# Side-chain swaps in a minibinder against prolyl 3-hydroxylase 1

A lone arginine stood out among the largely hydrophobic strands of this site on the Fe2OG dioxygenase domain of human prolyl 3-hydroxylase 1. A 91-residue minibinder met the site with two helices and a strand.

Target sequence: SHLVCRTAIEEVQAERKDDSHPVHVDNCILNAETLVCVKEPPAYTFRDYSAILYLNGDFDGGNFYFTELDAKTVTAEVQPQCGRAVGFSSGTENPHGVKAVTRGQRCAIALWFTL

Starting binder: MKEYESKDLRIIIRPLGKGRVRAKGVVFNIEIDLEAIYNNAEEAFEKFFENILKALKEIRKQLPGYELERFILDRDEKKREYVTVAIFRKR

Here is the predicted structure of the unmutated complex.
């Protein structure tokens, strides 16, 4: 397991626009231009399944989203909510990212499994 | 459309096409101690996750030849129950 907390950068100029976690695949290295995901180091090729448990919901931003292999076409979005869990197979069927936290702090615990 | 009910869960299984099905319903007897998990009490997380896996295994028994692709599990604020939406893909 792995506890991950992301805190919004609380700046008056508020220029933070990058995702908290860019779109990726958990068990291979995705090349979104070629639509190929390569299972070579440093990829964690042993990951078969991924899960996230959200520990709070008193923040803005930070939504979890799935995409196509192009890392741009959003296919589903999950809003964090205290006690909500999201699980997914770690391969190319589930490219995903996490949007920037714009206010507050987002905390979740992540877990990866080898089956 | 198929319905499955046990003392631990009540779900509806619906085809989605393209070799996928959706299992949606209520999972009973899942407990979570969010404060303990937040304070890095690994035992509390492992217990919660074991209960999820048990529920998903029961659903999987109704879907031979399918593998779990995704799930979302939400806590029902008014009940001590969890609502799940899970998608399985034929493999």
């Amino acid at each position: 397991s792995h506890l991950v907390c992301r805190t919004a950068i609380e700046e008056v100029q508020a220029e933070r626009k990058d995702d908290s976690h860019p779109v990726h695949v958990d068990n291979c290295i995705l090349n979104a231009e070629t639509l190929v995901c390569v299972k070579e180091p440093p990829a964690y090729t042993f990951r078969d399944y991924s899960a996230i448990l959200y520990l709070n919901g008193d923040f803005d931003g930070g939504n979890f989203y799935f995409t196509e292999l192009d890392a741009k076409t959003v296919t589903a979005e999950v809003q964090p909510q205290c006690g909500r869990a999201v699980g997914f197979s770690s391969g190319t069927e589930n490219p995903h990212g996490v949007k920037a936290v714009t206010r507050g702090q987002r905390c979740a615990i992540a877990l990866w499994f080898t089956l | 459309m198929k319905e499955y009910e046990s003392k631990d869960l009540r779900i509806i299984i619906r085809p989605l096409g393209k070799g996928r099905v959706r299992a949606k319903g209520v999972v009973f007897n899942i407990e979570i101690d969010l404060e303990a998990i937040y304070n890095n009490a690994e035992e509390a997380f492992e217990k919660f996750f074991e209960n999820i896996l048990k529920a998903l295994k029961e659903i999987r028994k109704q879907l031979p030849g399918y593998e779990l692709e995704r799930f979302i599990l939400d806590r029902d604020e008014k009940k001590r129950e969890y609502v799940t939406v899970a998608i399985f893909r034929k493999r």

Nothing was measured in a lab: the structures and the effect of every swap were computed predictions.

The arginine, target R84, formed a salt bridge with binder D74 on strand 4. Along that strand, binder E69, F71 and L73 paired their backbones with target S89, G87 and A85, while helices 1 and 2 covered the neighbouring hydrophobic face. Each round began from the working design, the best variant up to that point.

## Round 1: F45V/D74E

Binder F45, on helix 2, lay against target S1, L53, I109 and L111, and binder D74 held the salt bridge. With both swaps introduced, predicted binding stayed about the same, and neither was kept.

V45 touched target C5 instead, while E74 preserved the bridge. Either acid appeared able to serve the arginine.

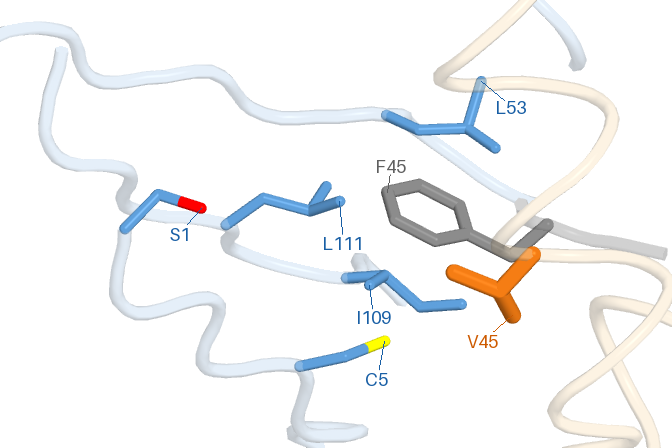
F45V near target S1, C5, L53, I109 and L111, with the old side chain gray, the new one orange and target residues blue. Each close-up shows one of several predicted models, with close polar atoms joined by dashes; the description keeps to bonds found in a majority of the models.

## Round 2: R70K

Binder R70, on strand 4, rested on target F66 and hydrogen-bonded to N94. Computed affinity after the swap was sharply reduced, so arginine stayed.

Lysine kept both partners, but the binder shifted, and its I37 and Y38 lost target L53 and L55, respectively. The local contacts did not explain so large a drop.

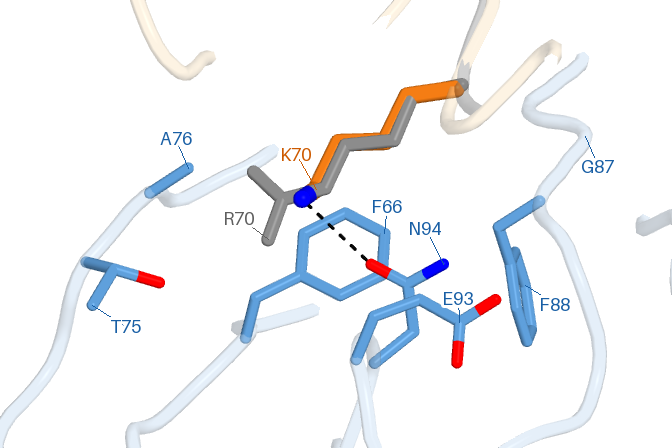
R70K with target F66, F88, E93 and N94.

## Round 3: I37L/Y38L

On binder helix 1, I37 sat against target L53, L55 and I109, and its neighbour Y38 against target L55 and C107. The pair made modelled binding weaker and was dropped.

L37 only grazed its old partners, and L38 retained just target L55. Leucine branches farther from the backbone than isoleucine and may have fitted position 37 poorly, though that swap was never tested alone.

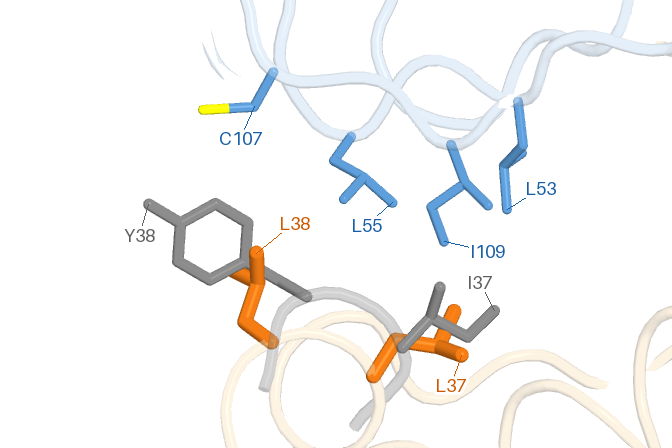
I37L/Y38L beside target L53, L55, C107 and I109.

## Round 4: F45M/R70K

These swaps replaced the binder's ring over target I109 and L111 and its arginine at target F66 and N94. Per the model, they probably left recognition intact, and the working design stood.

M45 covered target I52, L53, I109 and L111, as suits a flexible hydrophobic chain. K70 kept the arginine's partners and added target F88. Why lysine was tolerated here but costly alone was unclear.

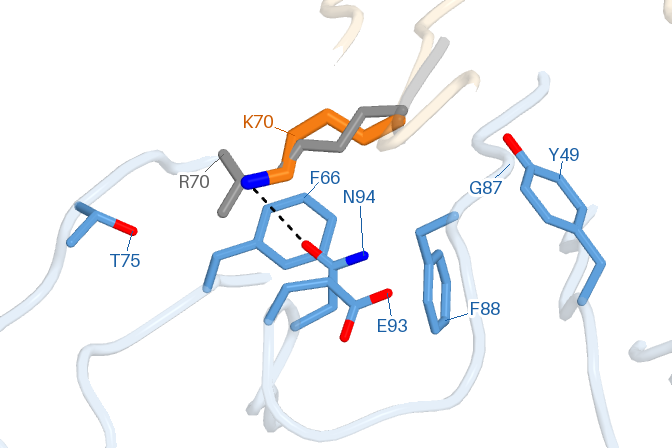
R70K among target Y49, F66, F88 and N94.

## Round 5: R70W/F71W

Binder R70 touched target F66 and N94, while binder F71 lay along target A85, V86 and G87. The double tryptophan variant was expected to bind about as avidly as the working design and was not adopted.

W70 gave up the hydrogen bond but spread over target F66, A76 and F88, and W71 preserved the backbone pairing. Extra packing may have offset the lost polar contact.

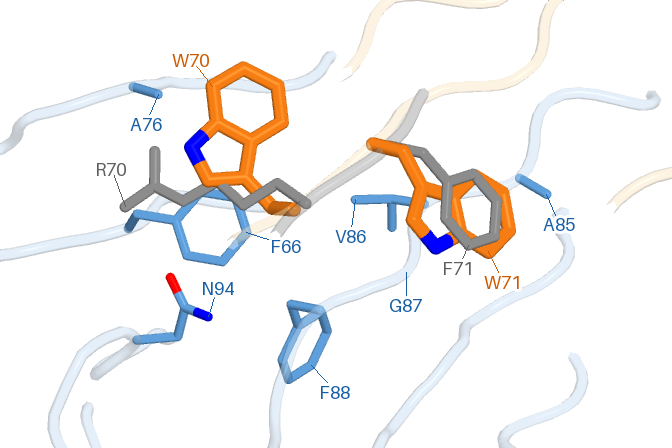
R70W/F71W with target F66, A76, A85, V86, G87, F88 and N94.

## Round 6: F49V

Binder F49, on helix 2, leaned on target L111 and F113. The computed interface with valine was likely worse than that of the working design, so the swap was discarded.

V49 still reached both residues. Being short, it presumably buried less of them, and its β-branching is also less comfortable in a helix.

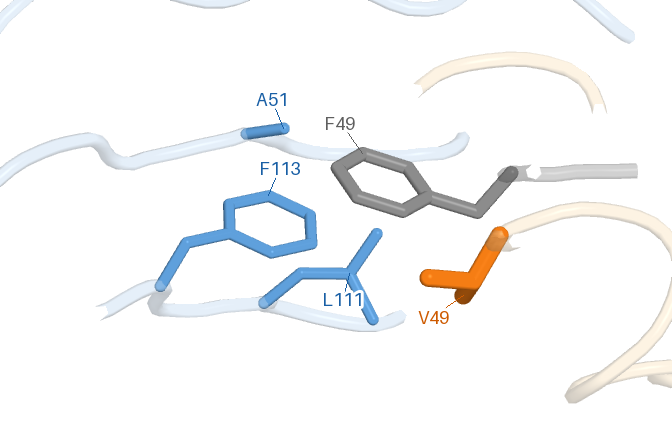
F49V near target A51, L111 and F113.

## Round 7: F49R/R60K

Both swaps fell on binder helix 2, where F49 met target L111 and F113 and binder R60 had no lasting partner. Once they were introduced, predicted binding improved slightly, and this became the working design.

R49 kept both contacts and hydrogen-bonded to the backbone of target W112, while K60 brushed target L115. Arginine's long stem plausibly stood in for the ring while its tip found a polar partner, but the gain belonged to the pair.

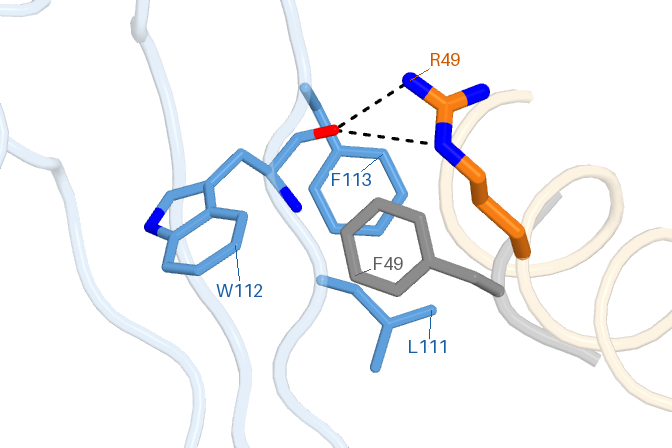
F49R with target L111, W112 and F113, the old binder laid onto the new pose.

## Round 8: F45M/L53R

Binder F45 now touched target H2, I109 and L111, and the binder's own L53, also on helix 2, touched target F113. Modelled affinity after the swaps was essentially unchanged, and they were set aside.

M45 only skimmed target I109. R53 stayed on target F113, but binder R49 lost its bond to target W112. Small gains and losses may have cancelled.

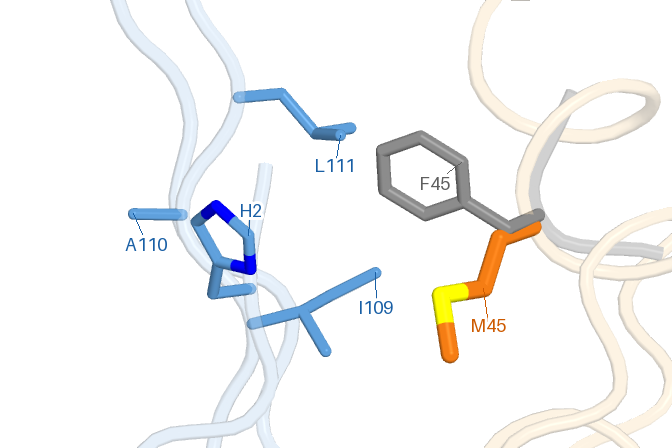
F45M beside target H2, I109, A110 and L111.

## Round 9: L56W/F71L

Binder L56, on helix 2, nestled among target Y49, F113 and L115, and binder F71 paired with target G87. The swaps made predicted binding far weaker and were rejected.

The binder could no longer be placed reliably, so there were no new contacts to interpret. Tryptophan may have overfilled the space at 56, or position 71 may have needed an aromatic ring.

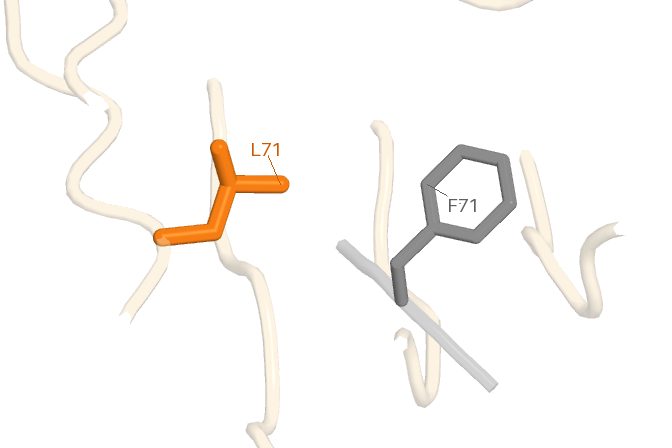
F71L, with the old binder laid onto the new pose.

## Round 10: Y38L/L53D

Binder Y38 covered target L55 and C107, and binder L53 lay on target F113. According to the model, the pair probably enhanced recognition, and both swaps were carried forward.

L38 kept both partners, whereas D53 hardly reached target T114 and L115. Binder K57 and L68 gained target L115, and binder R89 formed a salt bridge with target E93, although binder R49 lost target W112 and F113. The benefit may have come from this wider resettling, and neither swap could be credited alone.

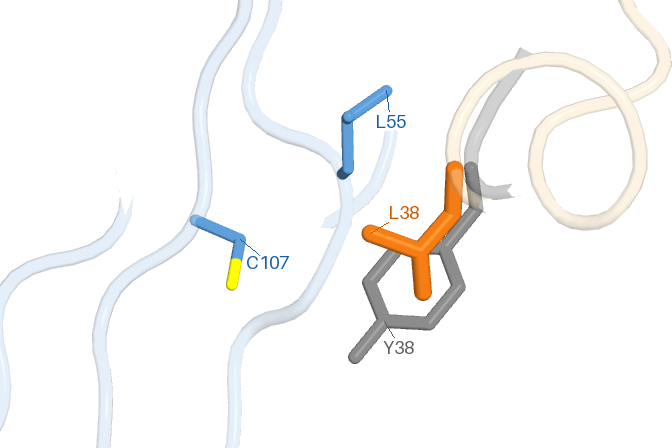
Y38L against target L55 and C107.

## Round 11: R70K

In the updated working design, R70 still engaged target F66 and N94. The lysine variant was expected to bind less avidly and was not kept.

K70 held those contacts and added target F88, but binder I32 and F48 came off target L53, and binder L38 off target C107. As in round 2, the cost seemed to lie in packing elsewhere.

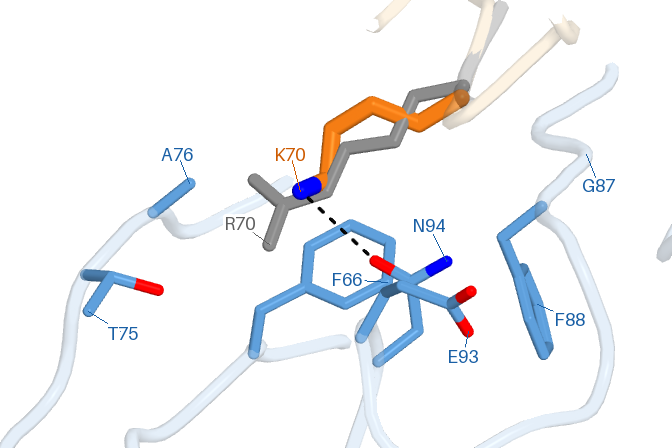
R70K near target F66, G87, F88 and N94.

## Round 12: F45M/R70K

Binder F45 rested on target S1, I109 and L111, with binder R70 at target F66 and N94. The predicted interface after both swaps was likely on a par with that of the working design, which remained in place.

M45 held only target I109, K70 again added target F88, and binder R49 and F71 picked up target F113. Methionine once more appeared to offset the lysine, by a route the contacts left obscure.

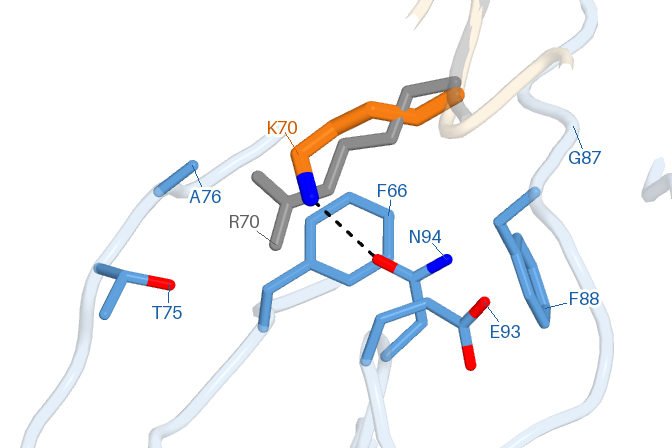
R70K alongside target F66, T75, F88 and N94.

## Round 13: D53R

Binder D53 made only glancing contact with target T114 and L115. With arginine introduced there, computed binding improved, and the swap entered the working design.

R53 lay across target F113 and hydrogen-bonded to the backbone of T114. Binder R49 regained its bond to target W112, and binder K60 settled on target L115. Arginine probably supplied the reach and hydrogen-bond donors that aspartate lacked. This was a gain over aspartate only, since round 8 had not isolated arginine against leucine.

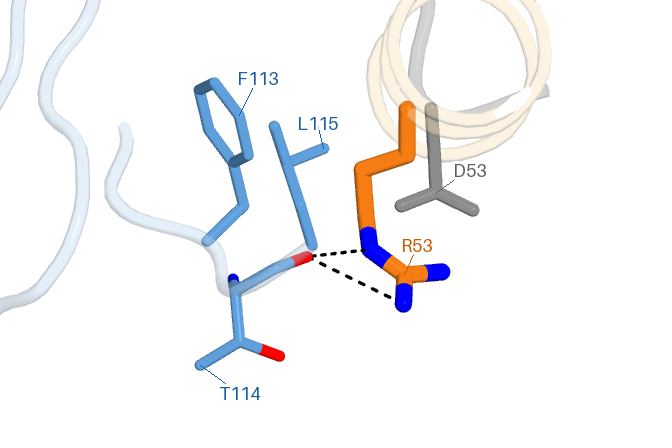
D53R with target F113, T114 and L115.

## Round 14: I32M/F45M

Binder I32, in a loop, touched target L53, and binder F45 touched target S1, I109 and L111. Predicted affinity after the swaps was about the same, so neither was retained.

M32 added target G83 and M45 met target L3 and I109, while helix 1 lost its hold on target C82 and C107. Both positions seemed to accept another hydrophobic shape.

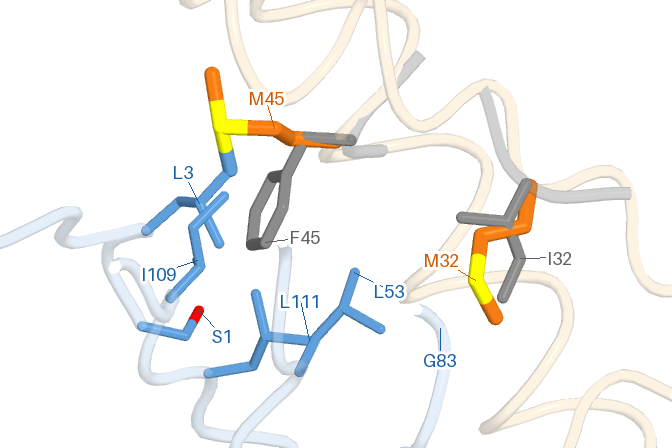
I32M/F45M among target S1, L3, L53, G83, I109 and L111.

## The final design

The best design came from round 13 and carried Y38L/F49R/L53R/R60K relative to the start. It was predicted to bind far better than the starting binder, with a confidently modelled interface.

Final binder: MKEYESKDLRIIIRPLGKGRVRAKGVVFNIEIDLEAILNNAEEAFEKFRENIRKALKEIKKQLPGYELERFILDRDEKKREYVTVAIFRKR

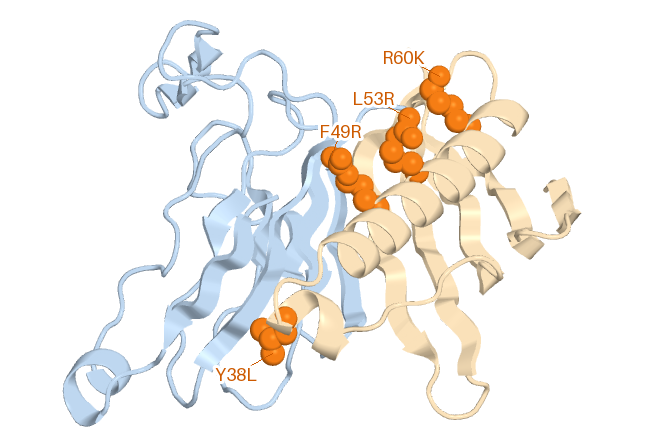
The whole final complex, with the target pale blue, the binder pale orange and side chains that differ from the start as orange spheres.

## What this target wants from a binder

The predictions favored a binder strand paired with target A85, G87 and S89, bearing an acid at 74 for target R84, an aromatic ring at 71 and arginine at 70. Tryptophans at 70 and 71 together were also tolerated. Over target L53, L55, C107 and I109, they favored hydrophobic side chains, with binder L34, I37 and L38 on helix 1 and F48 on helix 2. Binder positions 32 and 45 were forgiving among the hydrophobic residues tried.

Along target L111 to L115, the preferred design had arginines at 49 and 53, long enough to cover hydrophobic side chains and still bond to the target backbone, with binder L56, K57 and K60 gathered around target L115.

The predictions argued against valine at binder position 49, lysine at 70 without methionine at 45, and the pairs I37L/Y38L and L56W/F71L.